# Covering a Helix on SdhE, One Mutant at a Time

The surface this binder covers on its target, the FAD assembly factor SdhE from Sulfuricella, is a mixed one. A greasy strip of helix runs through it, with acidic side chains close by, basic ones around them, and a loop at one end. SdhE proteins help attach the FAD cofactor to succinate dehydrogenase.

Target sequence: MISEEENSVGDLTPCPSPLTHHSRIRWDCRRGMLELDIVLARFMEQNFERLTQQEVEAFKELLAYSDPDLWGLLQSTDTGVDDNVRKVLLLLRQY

Starting binder sequence: QSYYSYYKSKEMIRLRENLLLLIRKGDKKRAKEYLRETRKKYLRRGGAESRRNIKIIDRVFKLLQ

Predicted complex (target, then binder):
Amino acid sequence: MISEEENSVGDLTPCPSPLTHHSRIRWDCRRGMLELDIVLARFMEQNFERLTQQEVEAFKELLAYSDPDLWGLLQSTDTGVDDNVRKVLLLLRQY
Amino acid sequence: QSYYSYYKSKEMIRLRENLLLLIRKGDKKRAKEYLRETRKKYLRRGGAESRRNIKIIDRVFKLLQ
Repeated sequence: MISEEENSVGDLTPCPSPLTHHSRIRWDCRRGMLELDIVLARFMEQNFERLTQQEVEAFKELLAYSDPDLWGLLQSTDTGVDDNVRKVLLLLRQY
Repeated sequence: QSYYSYYKSKEMIRLRENLLLLIRKGDKKRAKEYLRETRKKYLRRGGAESRRNIKIIDRVFKLLQ
């Protein structure tokens, strides 16, 4: 047993692995509205693994919205967004 | 500040943290129970802040259906 500075990870990759990219997305799923926190947590659990690459990029674009704007998008009908954004919005609404 | 104004109390911050843990585990039943327990606490306490928090809890409960 050694003193643990968490260097025990001795980890194979420097940090930006695919899991590290998902960790950043999970970080961006932390919001200031409980409703959004719940919607995003369920989406990450149930849908994220099945997204195409284009859908992941669309999701990242949605995560850049403020809480009021993102919540408004989720509560509205489709407003002519591109196909990948529309698909992600539908999945966010359906859980 | 918008982030903090929505979560005005340590109780609501704790609710968020606990709910997210339960949702990640897929434990929807326990999450609903925790929401009901927290809701009862605010009902007993009363007041405008408690009524606002109850509205939030009710919306979240609906999302978990």

Structures and binding effects alike are computed here, not measured.

The binder is a small bundle of helices. In the starting model, its L19, I23, I56, V60 and L63 lie against the target's greasy residues, chiefly L34 and I38. Its R16 forms a salt bridge with the target's D37, and its R59 forms one with the target's E35. Its Y7 reaches the loop at G32 and hydrogen-bonds to the backbone of L34. This is the first parent sequence. Each mutant is compared with the parent sequence of its moment, and replaces it only when it is predicted to bind better.

## R24Q

Does the R24Q mutant lose or gain affinity relative to the parent sequence?

Prediction: neither gain nor loss, so the parent sequence stays. R24 sits on helix 2 and only grazes the target's E45. Q24 does the same. Glutamine gives up the positive charge, but with so light a contact there is probably little to lose.

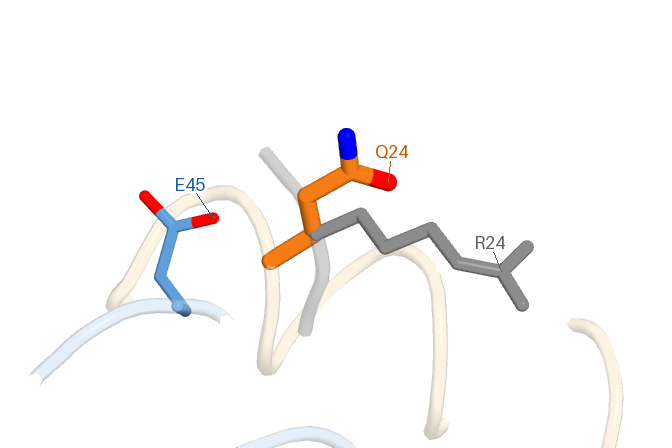
Close-up of R24Q near the target's E45, with the old side chain gray, the new one orange and the target's residues blue. These views use one predicted model apiece and draw its polar contacts as dashes; only those that persist from model to model count as bonds in the text.

## Y3N, M12W and V60K

If Y3N, M12W and V60K go into the binder together, is the complex more or less stable?

Prediction: far less stable, and the parent sequence stays. Y3 and M12 touch the target only lightly, at G32 and L34. V60, on helix 4, is more involved, lying against L34, E35 and I38. The mutant has no dependable modelled pose, so its new contacts can't be read. A charged lysine among greasy neighbors is a likely problem, but the three mutations are not separated.

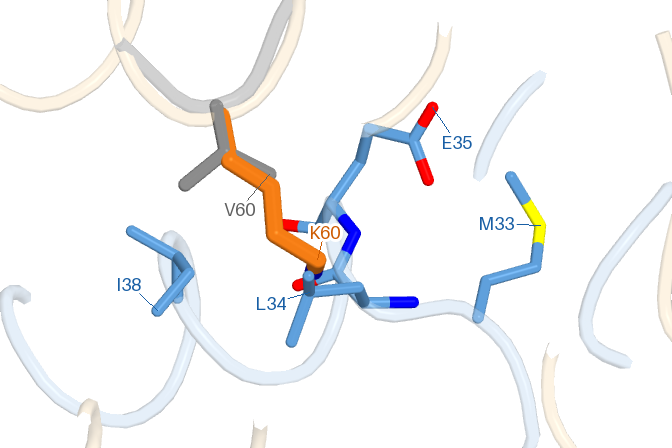
Close-up of V60K, laid onto the earlier design's pose, with the target's M33, L34, E35 and I38.

## Y3L

Y3L on its own: keep, cut, or indifferent?

Prediction: indifferent; binding is flat, and the parent sequence stays. Y3, on helix 1, brushes the target's G32. L3 brushes G32 and R31. The aromatic ring seems to matter little here, presumably because neither side chain has a firm hold.

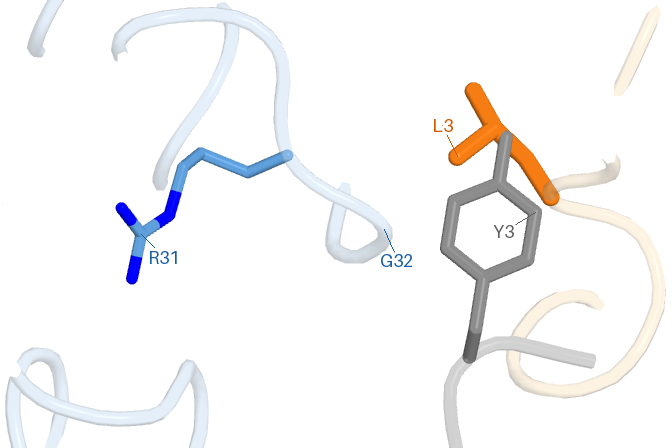
Close-up of Y3L, with the old binder laid onto the new pose, beside the target's R31 and G32.

## Y7Q, R16G and L63R

Does the mutant carrying Y7Q, R16G and L63R lose or gain affinity?

Prediction: it loses a great deal, and the parent sequence stays. All three positions are busy in the parent sequence. Y7 holds G32 and L34, R16 pairs with D37, and L63 on helix 4 covers E35, I38, V39 and Y95. Glycine has no side chain to pair with D37, and arginine puts charge where leucine was greasy. Either could hurt, but the model gives no reliable pose and no way to divide the blame.

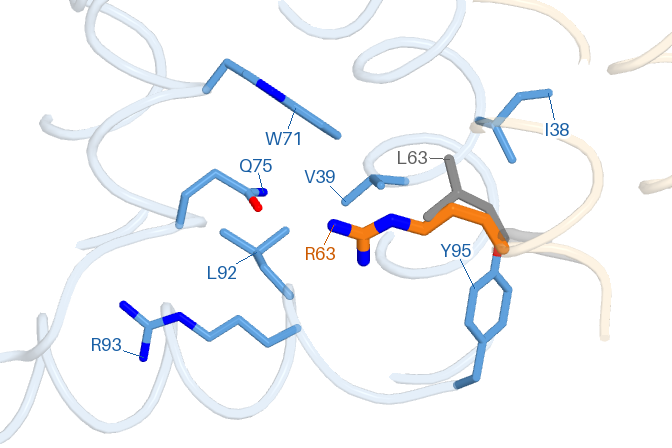
Close-up of L63R with the target's I38, V39, W71, Q75, L92, R93 and Y95.

## V60Y

With V60Y alone in the binder, is the complex more or less stable?

Prediction: much less stable, and the parent sequence stays. V60 is a small, greasy side chain set against the target's L34, E35 and I38. Tyrosine is far larger and carries a polar hydroxyl. The likely reading is that it doesn't fit the space valine fills, though the modelled pose is too uncertain to show where the ring goes.

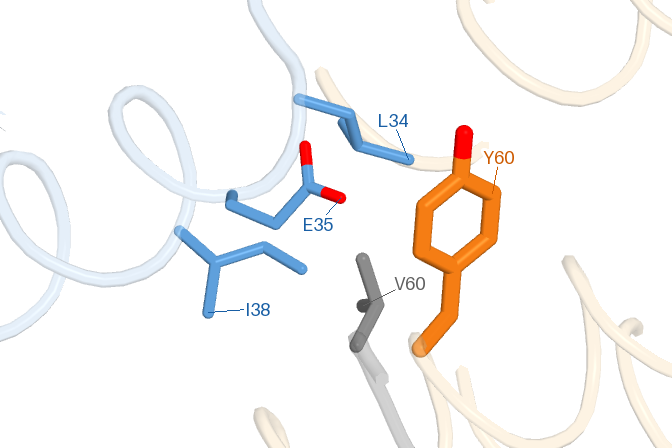
Close-up of V60Y with the target's L34, E35 and I38.

## Y7W and L20F

Y7W with L20F: keep, cut, or indifferent?

Prediction: cut; binding worsens, and the parent sequence stays. Y7 contacts G32 and L34 and hydrogen-bonds to L34's backbone, while L20 on helix 2 rests against D37. Both replacements are bulkier, which may crowd the interface. The pose is not trustworthy enough to say which of the two does the harm.

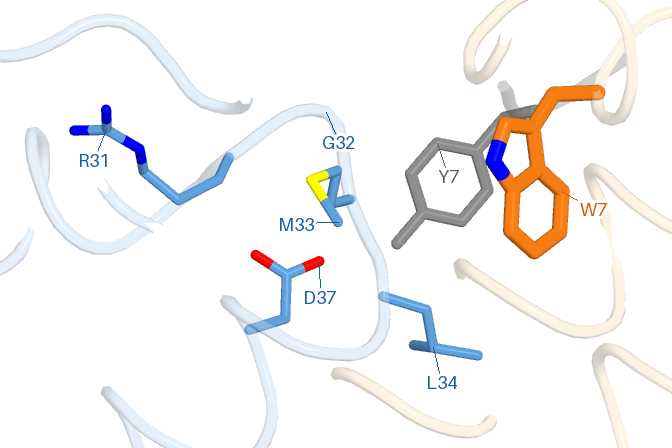
Close-up of Y7W with the target's R31, G32, M33, L34 and D37.

## S2K

Does S2K cost the binder affinity, or add some?

Prediction: neither, and the parent sequence stays. S2 lies in the loop before helix 1 and has no lasting contact with the target. K2 has none either. A new positive charge probably does little when nothing on the target is near enough to meet it.

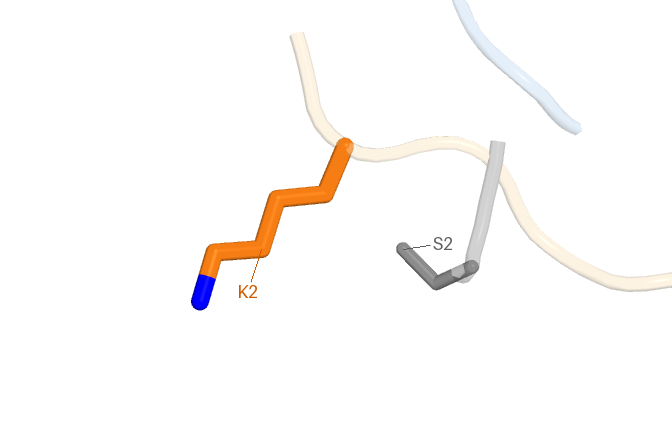
Close-up of S2K, with the old binder laid onto the new pose and no target residue close enough to be drawn.

## R59L

If R59L goes into the binder, does the complex become more or less stable?

Prediction: less stable, and the parent sequence stays. R59, on helix 4, forms a salt bridge with the target's E35. Leucine has no charge and cannot replace that pairing, which is the likeliest reason for the loss. The new pose is not well determined.

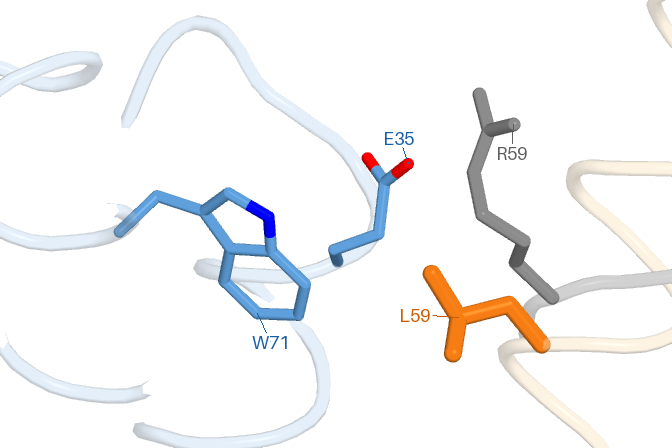
Close-up of R59L with the target's E35 and W71.

## L19F

Keep L19F, cut it, or shrug?

Prediction: cut; binding worsens, and the parent sequence stays. L19 sits on helix 2 and fills space against the target's L34 and I38. Phenylalanine is also greasy, so greasiness alone is not enough. Its larger, flat ring probably suits this spot less well, although the model does not settle on a pose that would show it.

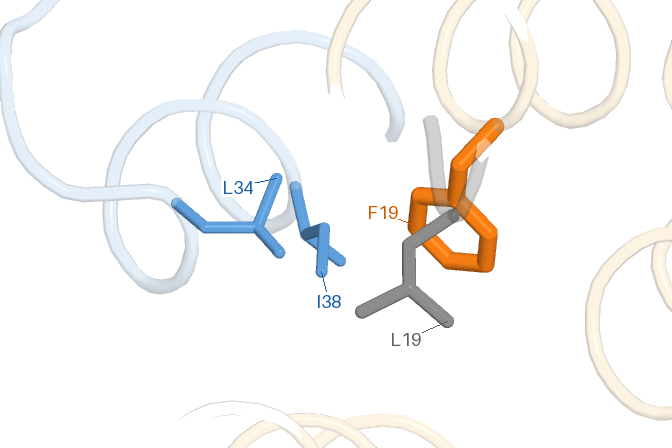
Close-up of L19F with the target's L34 and I38.

## Y6L

Would the Y6L mutant lose or gain affinity?

Prediction: neither gain nor loss, and the parent sequence stays. Y6 is on helix 1, next to the hard-working Y7, but has no steady contact with the target in this parent sequence. L6 has none either, which fits the flat result.

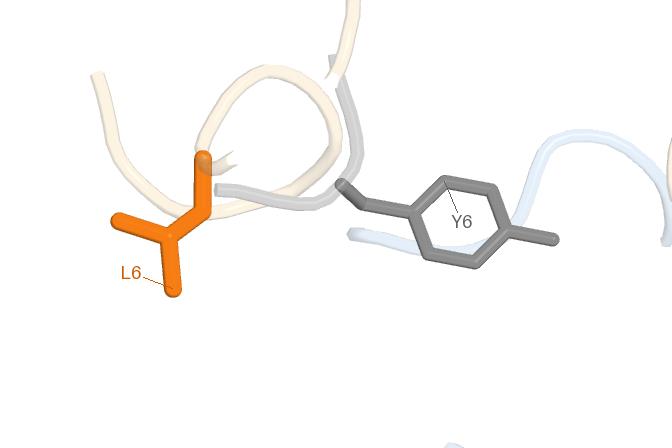
Close-up of Y6L, with the old binder laid onto the new pose and no target residue close enough to be drawn.

## L19I, K28D and L63W

With L19I, K28D and L63W together, is the complex more or less stable?

Prediction: less stable, and the parent sequence stays. L19 covers L34 and I38, and L63 covers E35, I38, V39 and Y95. K28, on helix 3, has no steady contact. Changing the shape of two greasy contacts at once is a plausible cause, but the pose is unclear and the mutations can't be told apart.

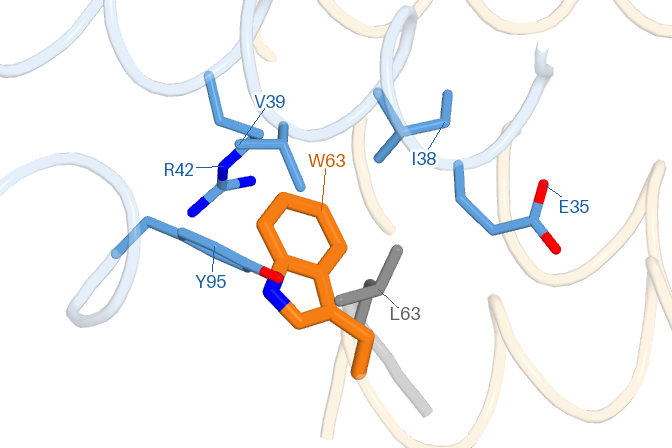
Close-up of L63W, laid onto the earlier design's pose, with the target's E35, I38, V39, R42 and Y95.

## R24K

R24K: keep, cut, or indifferent?

Prediction: keep; binding improves, and this mutant becomes the new parent sequence. K24 still only grazes the target's E45, as R24 did, and the positive charge is unchanged. Elsewhere, the binder's L15 now rests against L34. The contacts at position 24 don't explain the gain.

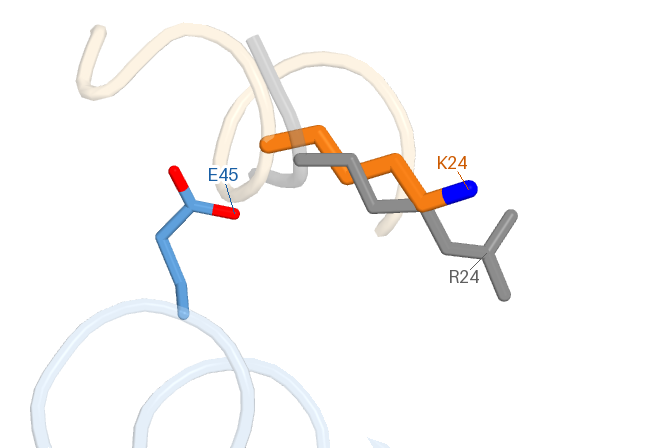
Close-up of R24K beside the target's E45.

## L20V and I23V

Starting from the K24 parent sequence, does adding L20V and I23V lose or gain affinity?

Prediction: it gains affinity, and the mutant becomes the parent sequence. Both positions are on helix 2. L20 touches D37, whereas V20 touches A41. I23 lies against I38, A41 and R42, and V23 keeps I38 and R42. Y6 gives up a contact with M33. Smaller side chains may let the helix sit better here, but the two mutations are tested only as a pair.

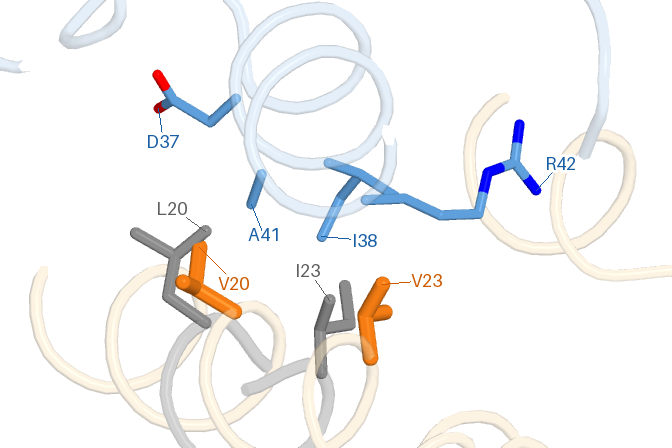
Close-up of I23V and L20V with the target's D37, I38, A41 and R42.

## L15I and L19I

If L15I and L19I go in together, is the complex more or less stable?

Prediction: less stable, and the parent sequence stays. L15 loses its hold on L34 when it becomes I15. I19 keeps I38 but drops L34. V60 trades E35 for I38. Leucine and isoleucine are equally greasy and equal in size, so side-chain shape is the likely difference, with both mutations sharing the blame.

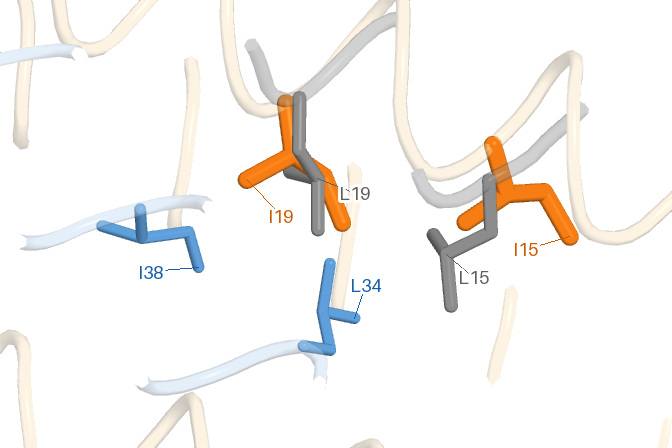
Close-up of L19I and L15I with the target's L34 and I38.

## V23L

V23L alone: keep, cut, or indifferent?

Prediction: cut; binding worsens by a large margin, and the parent sequence stays. V23 rests against the target's I38 and R42. Leucine is just as greasy, yet the model loses its reliable pose. Size is not the whole story, since the equally large isoleucine is workable here in the earlier parent sequence. The contacts leave the cause open.

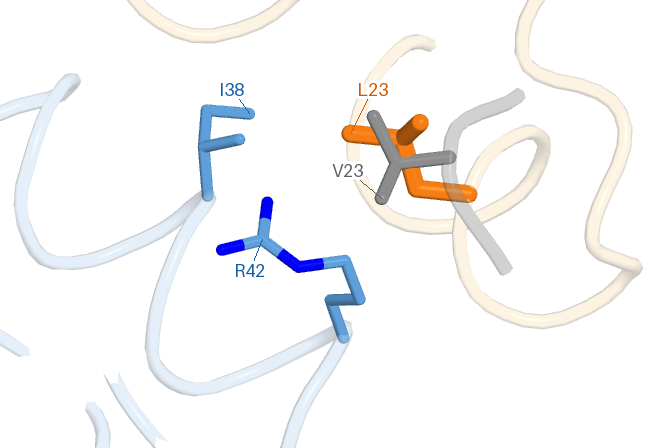
Close-up of V23L with the target's I38 and R42.

## L19Y, V23D and R59N

Does the L19Y, V23D and R59N mutant lose or gain affinity?

Prediction: it loses a great deal, and the parent sequence stays. Y19 keeps L34 but not I38. D23 has no steady contact, where V23 had I38 and R42. N59 merely skims E35, with the salt bridge gone. The binder shifts, and its Y4 picks up M33 and P68. Losing grease and charge pairing together probably outweighs that, but no single mutation can be blamed.

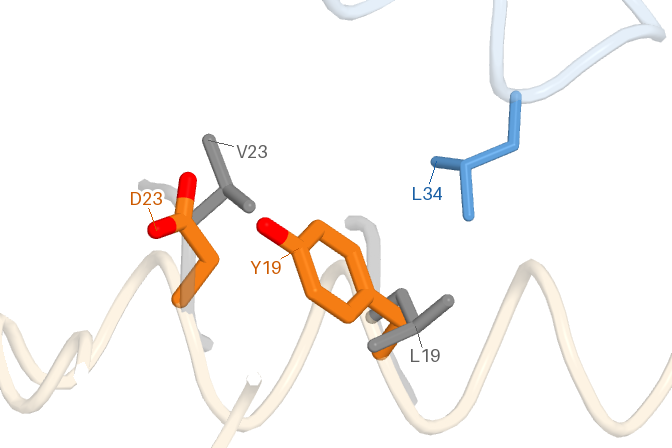
Close-up of L19Y and V23D, with the old binder laid onto the new pose, beside the target's L34.

## Y7F, K24E and V60I

With Y7F, K24E and V60I in place, is the complex more or less stable?

Prediction: less stable, and the parent sequence stays. There are local gains: E24 forms a salt bridge with the target's R30, and I60 adds I38 to its contacts with L34 and E35. But F7 has no hydroxyl and loses the hydrogen bond to L34's backbone, and as the pose shifts, L19 and I56 both let go of L34. Those losses probably outweigh the gains, though the share of each mutation is unknown.

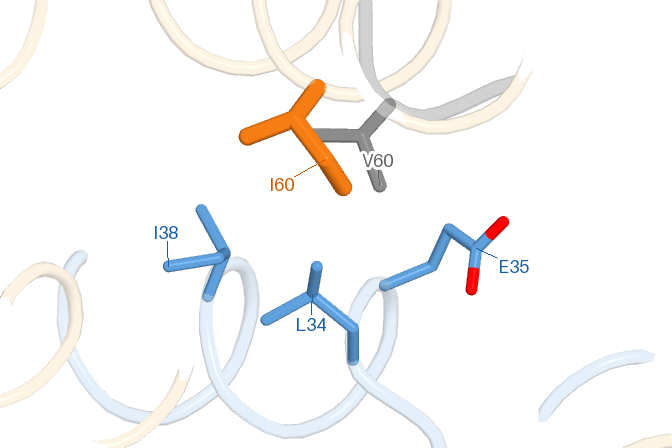
Close-up of V60I with the target's L34, E35 and I38.

## Y3E, Y7F and R59Y

Y3E, Y7F and R59Y: keep, cut, or indifferent?

Prediction: cut; binding is far worse, and the parent sequence stays. Y3 only skims G32, but Y7 hydrogen-bonds to L34's backbone and R59 pairs with E35. Phenylalanine cannot make that bond through its side chain, and tyrosine lacks arginine's positive charge. These are likely contributors, but the pose is unreliable and the mutations come as a set.

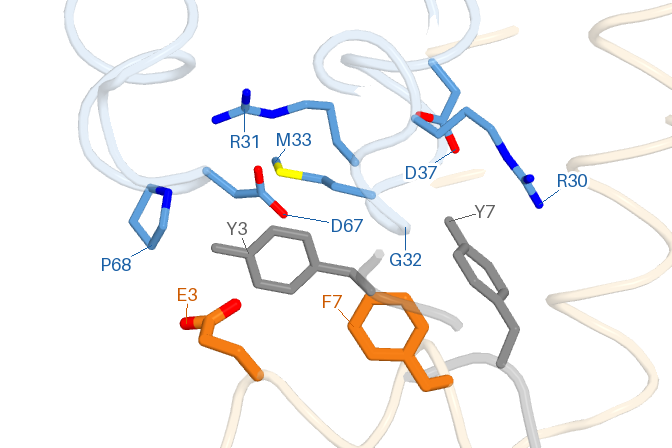
Close-up of Y7F and Y3E with the target's R30, R31, G32, M33, D37, D67 and P68.

## L21P, K24R and K28R

Does the mutant with L21P, K24R and K28R lose or gain affinity?

Prediction: it gains a great deal, and it becomes the parent sequence. P21, on helix 2, touches nothing on the target, as L21 did. R24 moves from E45 to R26, A41 and M44, and R28 now lies against R42. Both arginines sit near like charges, so charge attraction doesn't explain the gain; their broader contact might. Some contacts are lost, including V23 with I38 and L63 with Y95, while L63's backbone gains a hydrogen bond to R42. Which mutation matters most is unresolved.

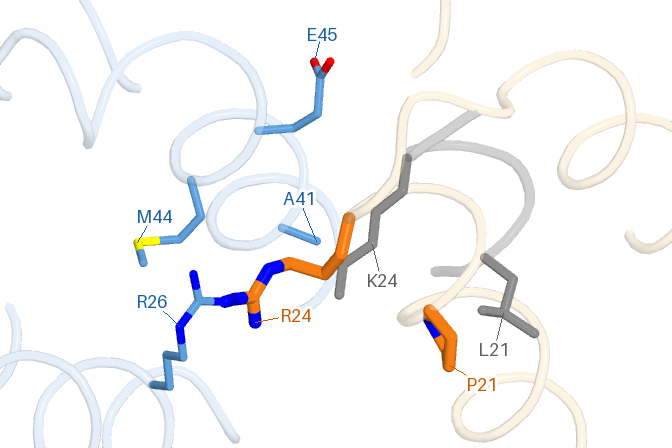
Close-up of K24R and L21P with the target's R26, A41, M44 and E45.

## The best design

This mutant is the best overall, predicted to bind far better than the starting design. It differs from the start by L20V, L21P, I23V and K28R; position 24 is arginine again, after a spell as lysine.

Final binder sequence: QSYYSYYKSKEMIRLRENLVPLVRKGDRKRAKEYLRETRKKYLRRGGAESRRNIKIIDRVFKLLQ

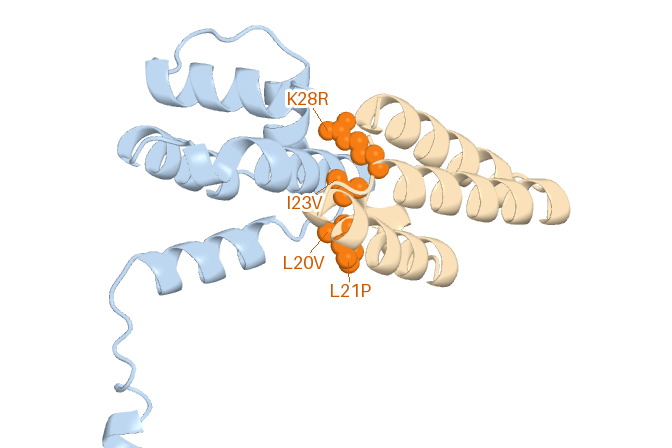
The whole final complex, with the target pale blue, the binder pale orange, and the side chains that differ from the start shown as orange spheres.

## What this target wants from a binder

The predictions favor a greasy core set against the target's L34 and I38. Leucine is the best choice seen at position 19: phenylalanine alone is worse, and isoleucine and tyrosine appear only in losing combinations. Valine serves best at 60, where tyrosine alone is far worse. L63 and L15 also look worth keeping, though their replacements are tested only alongside other mutations. At 23, valine belongs to an improved pair, while leucine is strongly disfavored.

Around that core, the predictions favor charges that meet their opposites. R59 pairs with E35, and leucine in its place weakens predicted binding. R16 pairs with D37, though its removal is tested only in company. Y7's hydrogen bond to L34's backbone is probably useful too, since every mutant that changes Y7 does worse, always with other mutations present.

The edge is more forgiving. Single mutations at 2, 3 and 6 change little. Position 24 accepts glutamine without loss and does well as lysine or arginine, depending on its surroundings. Arginine at 28 belongs to the strongest combination, but its own share is unknown.

What to avoid, then, is bulk at 19 and 60, and the loss of the positive charge at 59. Polar or charged side chains in the greasy core also look risky, though that evidence comes mostly from combined mutations.